# Antibody mutants against molybdenum cofactor carrier

Target, molybdenum cofactor carrier from Actinomycetes: MRRIHRVVSGGQSGADRAGLDAAVAAGVEYGGWCPAGGWAEDYPCAPGLLADYPGLREAPGSDPSLRTYLNVRDSHATLIIGDQGVRHGNWCSPGTDLTIRTAGALGRPLLRDSGDPAEVERWLSGLGYQLTLNVAGPRESEQPGLYERARVVLGALLGHS

Starting antibody, heavy then light variable domain, each numbered sequentially from its first residue: VH: EVQLVESGGGLVQPGRSLRLSCAASGFTFSDYAMHWARQVPGKGLEWVSGIEPDGDGTEYADSVKGRFAMSRDNAKNSLYLEMNSLRTEDTALYYCAKDLGGGGGTYAFVMDVWGQGTTVTVSS VL: DIQMTQSPSSLSASVGDRVTITCRASQSILTLLSWYQQKPGKAPKLLINSASTLQSGVPPWFSGSGSGTDFTLTISSLQPEDFATYYCQQLAKDPLTFGQGTKVEIK

In silico complex, binder last:
């Protein structure tokens, strides 16, 4: 029985995409809400993400904030990968800020990843098994190299169950 | 029984400084974000500032930004508000408040337990 | 900054009445809104988080609803202990902001 049963994300470049791709590579179910039309910065035209990630579901609108909210709501826990914080002025991406606030408001566990997979595993061990994990973070364009960093973290995490 | 006890209020002249303190008990202080809020008598509530559980991040209402500095000492279970360049508009009852939290140090941006407040009066 | 506008500013009601208080945000805050009750001389008490989630110990005749910009606090059958001032607060964006309050008075 796996600790993480399912990975969800918005499908955006960077951490979101790494979550989906890491789940596929590990044989873990993926899903999540994407914007209507399947938009991401590297999928500008419909059907967008859905052409390559048919397991995603379109939110009832194209505003990325809506799918960000829904992915926190419809998961047991949220992992943020990237160097962002809520209270450090405007350096935090708007999507990451909303993720943090939504998790707090809904009482969902949330961890901002430090780059240490052992920290993530310790955190998840307190939450149980068969978890749906929401993966969030900045876009690849906001933090170049984030996709590969997230793949390293998530590869280590999903290889342990 | 979470308890928050504010102190340090008083009468002060405009342009002067004052330091408020809040003593926390009944919970693991370092696990929770904390807030200051204020209320002018007969008027509504105003959020003043918030601070992350580890003290690394702070944010302030526009009306006090640059004049007030919030800090915490997790070893002493204490929260502080340094109020500089005080104005008559800063006259209020100041509350210390605990963030609701989401467990594990998450920040909910909602205040579930409030102290009784300490009064600051700024007048010449 | 996100402005929160409450309506009405005050109201008079009798025990047993259904009371409805509204809160409007200047921009969408999804469901990221809380409600507080404040009795004279007391600190505020959190009633509802995330638009509709009742906090532990809050009586079941309180309910909250809404999303986007329009939110409602409903007291389905007003009790003597419910005469107070009620505030909404958005939690979507810093600075956190409150509505101006709604005073519920005995008729």

Every structure and binding effect described here comes from computation; none has been tested at the bench.

## 1. Light Leu91Phe with light Asp94Asn

Both replacements sit in CDR-L3. In the baseline, light Leu91 lies against the target's Ala105 and its backbone hydrogen-bonds to Arg101. Light Asp94 forms salt bridges with the target's Arg87 and Arg101.

Together they are predicted to be advantageous, and this mutant becomes the baseline. Phe91 keeps both of leucine's contacts, while Asn94 trades the salt bridges for a hydrogen bond to Arg101. The antibody also shifts, bringing heavy Glu52, Glu59 and Tyr107 against the target's Trp91. That new grouping around Trp91 may explain the gain better than either side chain does, but the pair was not separated.

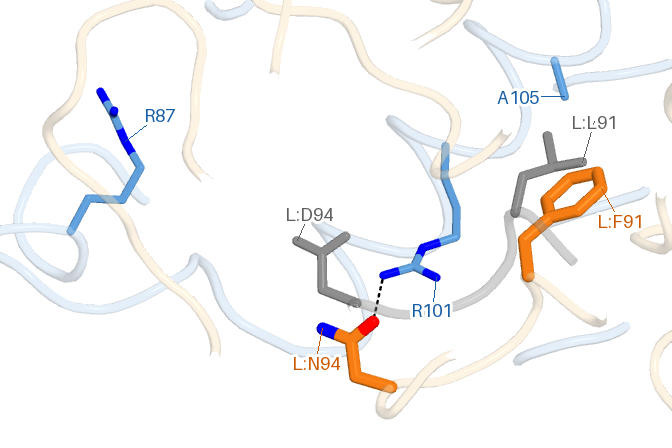
Light Leu91Phe and Asp94Asn near the target's Arg87, Arg101 and Ala105, with old side chains gray, new ones orange and target residues blue. Throughout, dashed lines are the polar contacts of just the one model drawn; the text goes by what most predictions agree on, which may be fewer bonds.

## 2. Heavy Thr58Tyr with heavy Tyr107Gln

Heavy Thr58, in CDR-H2, has only marginal contact with the target's Trp91. Heavy Tyr107, in CDR-H3, is far busier: it hydrogen-bonds to Trp91 and Asp97, lies against both of them and against Ile100 and Arg101, and pairs backbone to backbone with Arg101.

The mutant is predicted to be strongly damaging, so the baseline stays. Tyr58 does find new contacts with His88 and Gly89, but Gln107 keeps only Ile100. Glutamine has no aromatic ring, which probably matters at so crowded a position, although the two replacements were made together.

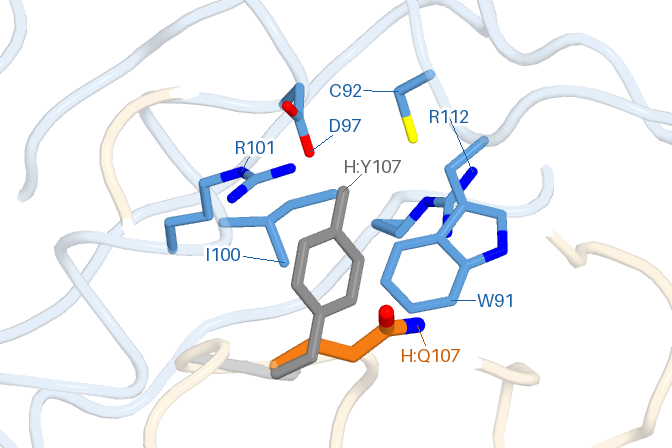
Heavy Tyr107Gln near the target's Trp91, Cys92, Asp97, Ile100, Arg101 and Arg112.

## 3. Heavy Phe109Leu with light Leu30Gly

Heavy Phe109, in CDR-H3, rests on the target's Trp91 and Arg101. Light Leu30, in CDR-L1, covers Leu66 and Tyr69.

This pair, too, is predicted to be heavily damaging, and the baseline is unchanged. The model no longer settles on a trustworthy placement for the antibody, so no new contacts can be read. Both replacements are smaller than the originals, and glycine has no side chain to cover the target at all; lost contact surface is a reasonable suspicion, with the blame undivided.

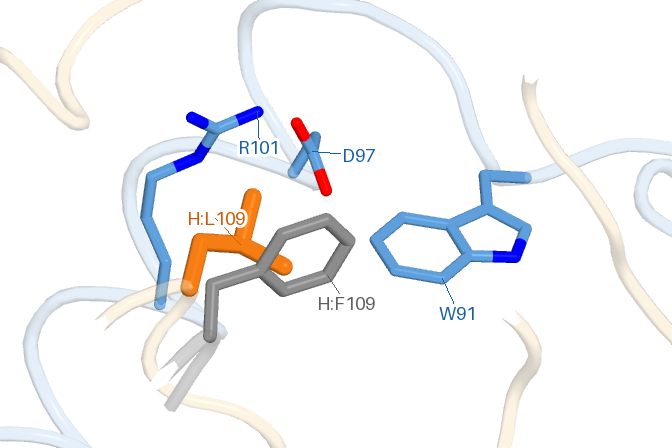
Heavy Phe109Leu near the target's Trp91, Asp97 and Arg101.

## 4. Heavy Glu59Asp with heavy Ala108Leu

Heavy Glu59, in CDR-H2, touches the target's Trp91. Heavy Ala108, in CDR-H3, sits against Gly104 and Ala105.

These replacements are predicted to be tolerated: the mutant is about level with the baseline and is not carried forward. Asp59 still meets Trp91, and Leu108 extends its contact to Arg101. Elsewhere, heavy Tyr107 loses its backbone pairing with Arg101 and light Thr31 its hydrogen bond to Tyr69, while heavy Thr58 gains a backbone pairing with Gly89. Gains and losses may simply cancel.

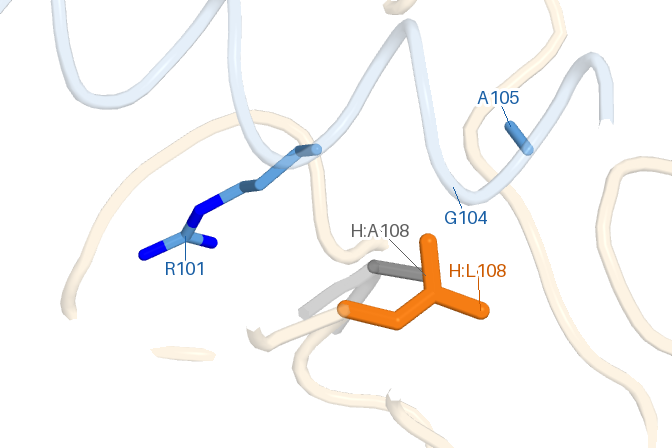
Heavy Ala108Leu near the target's Arg101, Gly104 and Ala105.

## 5. Heavy Gly50Arg with light Leu32Met

Heavy Gly50, in CDR-H2, comes only just within reach of the target's Trp91. Light Leu32, in CDR-L1, lies against Tyr69.

For this mutant the prediction is again severely damaging, and the baseline holds. Arg50 finds no lasting partner on the target, and Met32 moves from Tyr69 to Arg101 and Thr102. The whole antibody shifts, costing heavy Glu52 its salt bridge with Arg87 and heavy Tyr107 its hydrogen bond to Asp97. A large, charged arginine may not fit where glycine took up almost no room, though Met32 could share the fault.

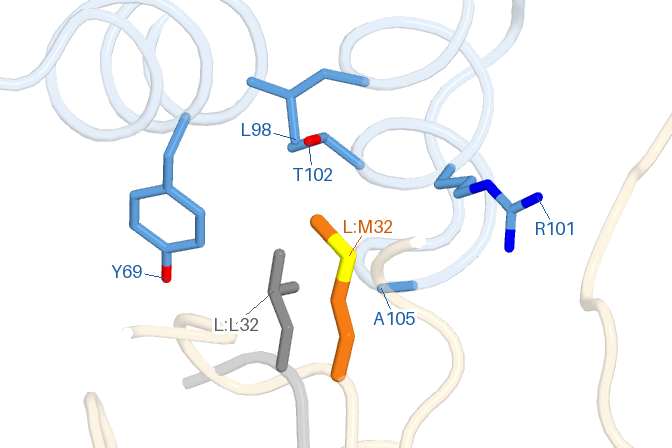
Light Leu32Met near the target's Tyr69, Leu98, Arg101, Thr102 and Ala105.

## 6. Heavy Gly57Ser with light Ala92Ile

Heavy Gly57, in CDR-H2, makes slight contact with the target's Arg87, Asn90 and Trp91. Light Ala92, in CDR-L3, is similarly peripheral, near Leu98 and Arg101.

The two replacements are predicted to be advantageous, and both enter the baseline. Ser57 now hydrogen-bonds to Arg87 and rests on Trp91, whereas Ile92 makes no more contact than alanine did. Serine's hydroxyl gives this loop a polar group that glycine lacks, so it is the likelier source of the gain, but no mutant isolates it.

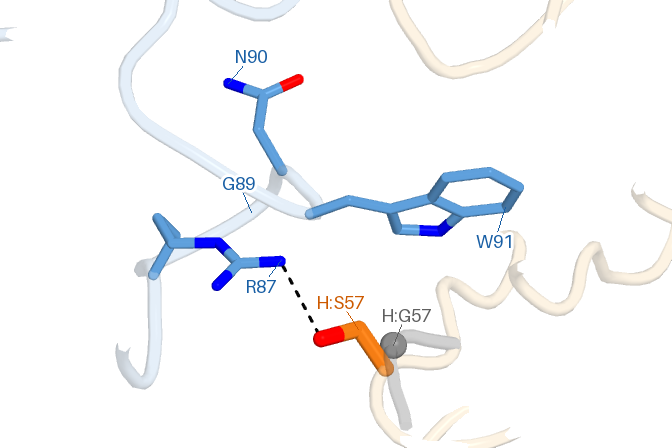
Heavy Gly57Ser near the target's Arg87, Gly89, Asn90 and Trp91.

## 7. Heavy Gly50Ala with heavy Gly103Arg

Heavy Gly50 returns, still at the margin of the target's Trp91. Heavy Gly103, in CDR-H3, is just as marginal, beside Leu110.

Predicted to be advantageous, this pair is carried forward as the new baseline. Ala50 stays marginal, while Arg103 reaches the target's Pro109. One contact disappears, the hydrogen bond from the backbone of heavy Gly105 to Arg112. Arginine's longer side chain may help by covering surface that glycine cannot, though the contribution of each replacement is unknown.

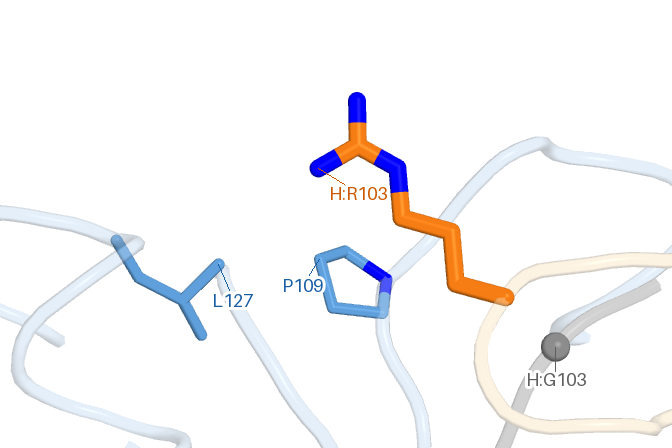
Heavy Gly103Arg near the target's Pro109 and Leu127.

## 8. Light Leu32Trp with light Leu96Tyr

Light Leu32 again covers the target's Tyr69. Light Leu96, in CDR-L3, has only a fringe contact with Arg101.

Despite the added aromatic rings, the mutant is predicted to be very damaging, and the baseline remains. Trp32 spreads over Tyr69, Leu98, Arg101 and Thr102, while Tyr96 stays at the fringe. Heavy Asp56 loses its backbone pairing with Gly89, and light Asn94 its hydrogen bond to Arg101, but other contacts appear in heavy CDR-H2 and CDR-H3. The contacts do not explain so large a drop.

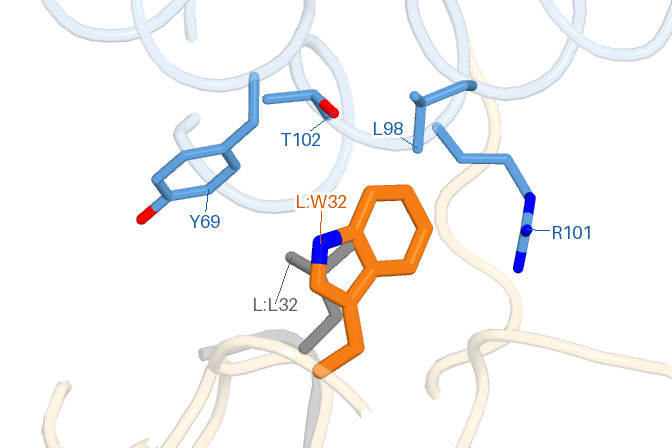
Light Leu32Trp near the target's Tyr69, Leu98, Arg101 and Thr102.

## 9. Light Leu30Arg with light Leu32Met

These CDR-L1 neighbors both face the target's Tyr69; light Leu30 also covers Ser65 and Leu66.

Changing them together is predicted to be profoundly damaging, so neither is kept. The model cannot place this mutant reliably, and its contacts are therefore unknown. Arg30 puts a positive charge where a greasy side chain had met Leu66 and Tyr69, a plausible mismatch, but Met32 changes at the same time.

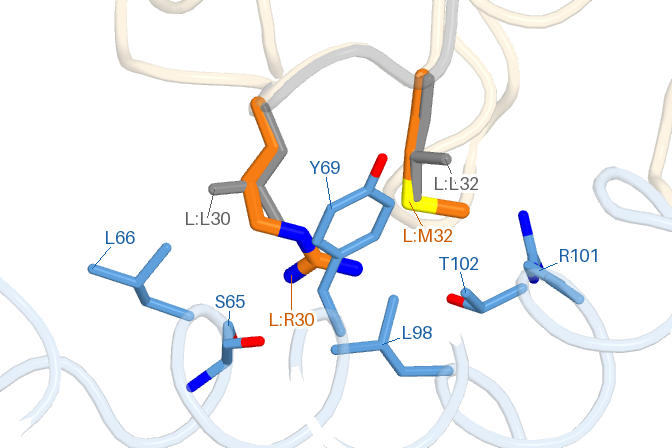
Light Leu30Arg and Leu32Met, laid onto the earlier design's pose, near the target's Ser65, Leu66, Tyr69, Leu98, Arg101 and Thr102.

## 10. Heavy Tyr107Phe with light Phe91Asn

Heavy Tyr107 hydrogen-bonds to the target's Trp91 and Asp97 and also lies against Ile100 and Arg101. Light Phe91 covers Ala105, and its backbone hydrogen-bonds to Arg101.

The mutant is predicted to be damaging, clearly though not drastically, and the baseline stands. Phe107 still meets Trp91, Ile100 and Arg101 but loses Asp97 and both hydrogen bonds. Asn91 retains the backbone bond yet gives up Ala105. Heavy Glu52 also loses its salt bridge with Arg112. Phenylalanine lacks tyrosine's hydroxyl, which probably accounts for part of the loss.

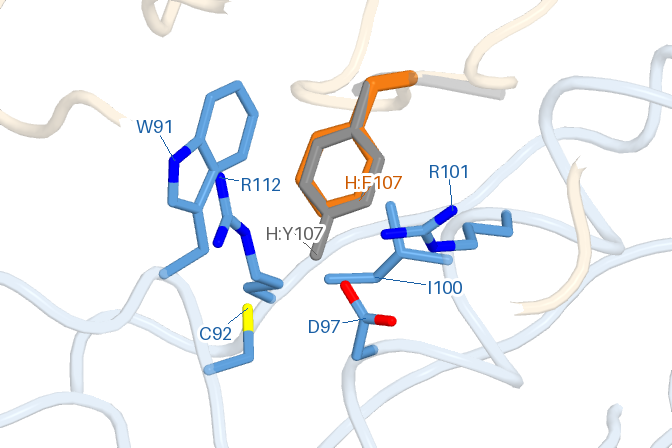
Heavy Tyr107Phe near the target's Trp91, Cys92, Asp97, Ile100, Arg101 and Arg112.

## 11. Heavy Phe109Glu with light Asn49Ile

Heavy Phe109 bridges the target's Trp91 and Arg101. Light Asn49, a framework residue, uses its side chain to hydrogen-bond to the backbone of Ala105.

This combination is predicted to be extremely damaging and is dropped. Glu109 keeps Arg101 but not Trp91, and Ile49 has only faint contact with Ala105. Heavy Ser57 also loses its contact with Trp91. Each replacement removes a feature the old residue was using, an aromatic ring in one case and a polar group in the other, so either could be responsible.

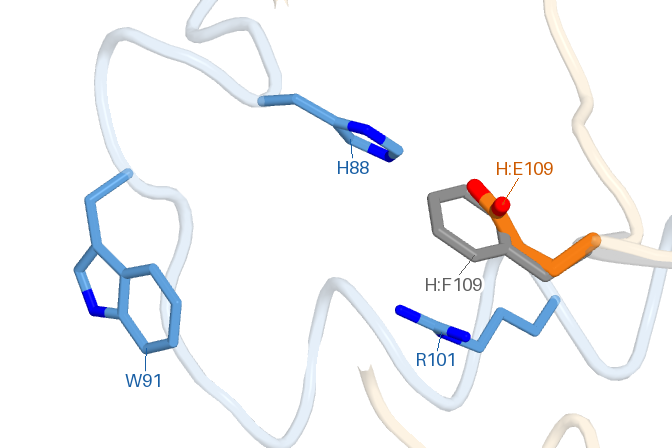
Heavy Phe109Glu near the target's His88, Trp91 and Arg101.

## 12. Light Leu32Ile with light Ser50Asp

Light Leu32 lies on the target's Tyr69. Light Ser50, in CDR-L2, sits at the edge of Ala105 and Leu106.

Here too the prediction is sharply damaging, and the baseline is retained. With no dependable placement, there are no new contacts to interpret. Asp50 would bring a negative charge close to two nonpolar residues, which may be unfavorable; the part played by Ile32 remains open.

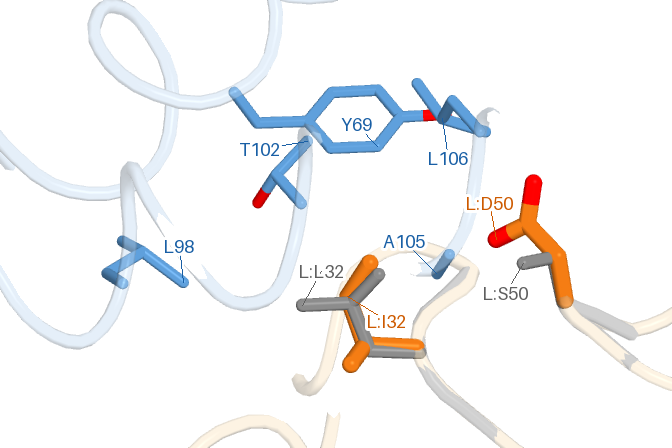
Light Leu32Ile and Ser50Asp, laid onto the earlier design's pose, near the target's Tyr69, Leu98, Thr102, Ala105 and Leu106.

## 13. Heavy Tyr107Met with heavy Phe109Glu

Both CDR-H3 residues touch the target's Trp91 and Arg101, and heavy Tyr107 adds Ile100 and its hydrogen bonds to Trp91 and Asp97.

Replacing both is predicted to be massively damaging, and the baseline does not change. The model again fails to position the antibody with any certainty. The mutant removes two aromatic rings that met Trp91, a likely reason for the collapse, though not one that can be assigned to either position.

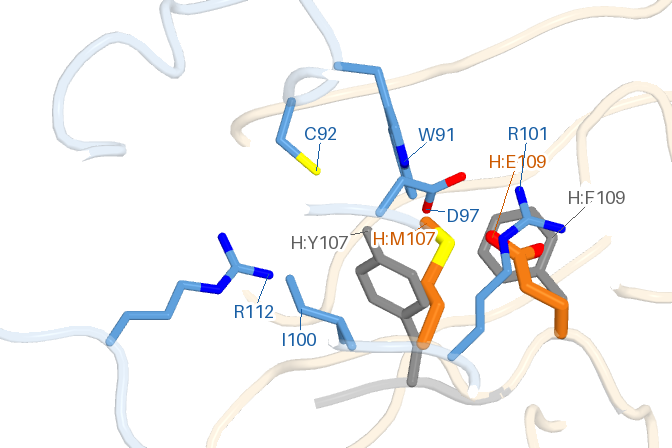
Heavy Tyr107Met and Phe109Glu, laid onto the earlier design's pose, near the target's Trp91, Cys92, Asp97, Ile100, Arg101 and Arg112.

## 14. Heavy Arg103Phe with light Leu32Tyr

Heavy Arg103 reaches the target's Pro109, and light Leu32 covers Tyr69.

The exchange is predicted to be tolerated, roughly matching the baseline without replacing it. Phe103 finds no stable contact, but Tyr32 touches Tyr69, Leu98 and Thr102 and hydrogen-bonds to Thr102. Light Thr31, meanwhile, loses its hydrogen bond to Tyr69. The new contacts of Tyr32 may offset what is lost elsewhere.

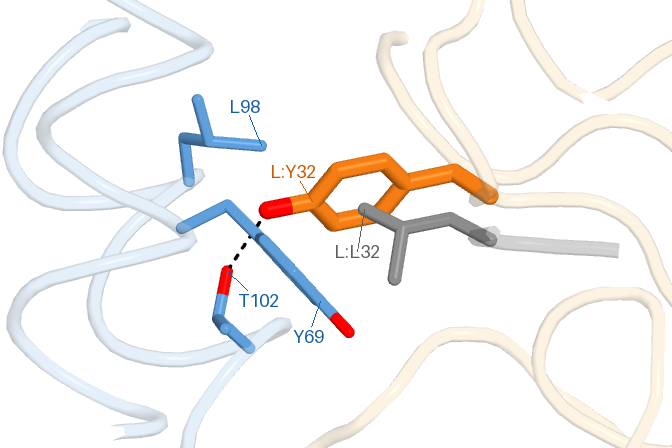
Light Leu32Tyr near the target's Tyr69, Leu98 and Thr102.

## The best design and what this target wants

The best design is the mutant from trial 7, predicted to be far better than the starting antibody. It carries heavy Gly50Ala, Gly57Ser and Gly103Arg with light Leu91Phe, Ala92Ile and Asp94Asn: VH: EVQLVESGGGLVQPGRSLRLSCAASGFTFSDYAMHWARQVPGKGLEWVSAIEPDGDSTEYADSVKGRFAMSRDNAKNSLYLEMNSLRTEDTALYYCAKDLGGRGGTYAFVMDVWGQGTTVTVSS VL: DIQMTQSPSSLSASVGDRVTITCRASQSILTLLSWYQQKPGKAPKLLINSASTLQSGVPPWFSGSGSGTDFTLTISSLQPEDFATYYCQQFIKNPLTFGQGTKVEIK

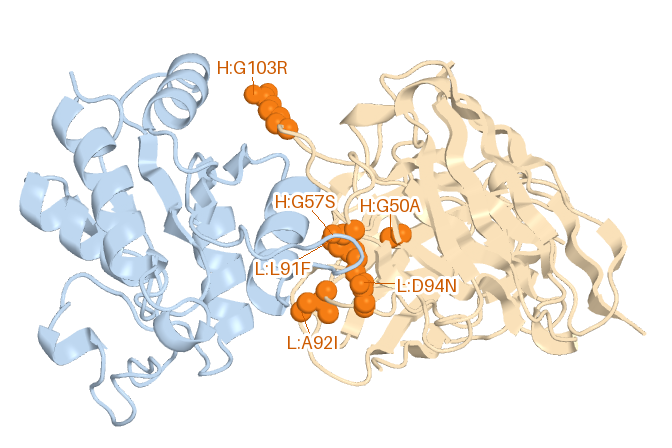
The whole final complex, with the target pale blue, the antibody pale orange and the side chains that differ from the start shown as orange spheres.

The predictions favor an aromatic heavy CDR-H3 against the target's Trp91 and Arg101. Keep Tyr107, whose ring and hydroxyl both appear useful, and Phe109; every replacement tried at either position lost, always alongside another change. Around the same tryptophan, heavy CDR-H2 seems to want a small residue at 50, where alanine sits in a winning pair and arginine in a losing one, and a small polar serine at 57.

On the light chain, keep Leu30 greasy against Leu66 and Tyr69, since glycine and arginine both appeared in failed pairs. Leu32 is the safest choice at its position: methionine, isoleucine and tryptophan all came in losing pairs, and only tyrosine held level. Phe91 and Asn94 did well together near Arg101 and Ala105, and polar Asn49 looks worth keeping.

Some positions are more forgiving. Heavy 59 accepts glutamate or aspartate, heavy 108 alanine or leucine, and heavy 103 arginine or phenylalanine, at least in the pairs tried. Above all, avoid stripping the aromatic residues from CDR-H3, and be wary of placing new charges at heavy 50 or at light 30 and 50.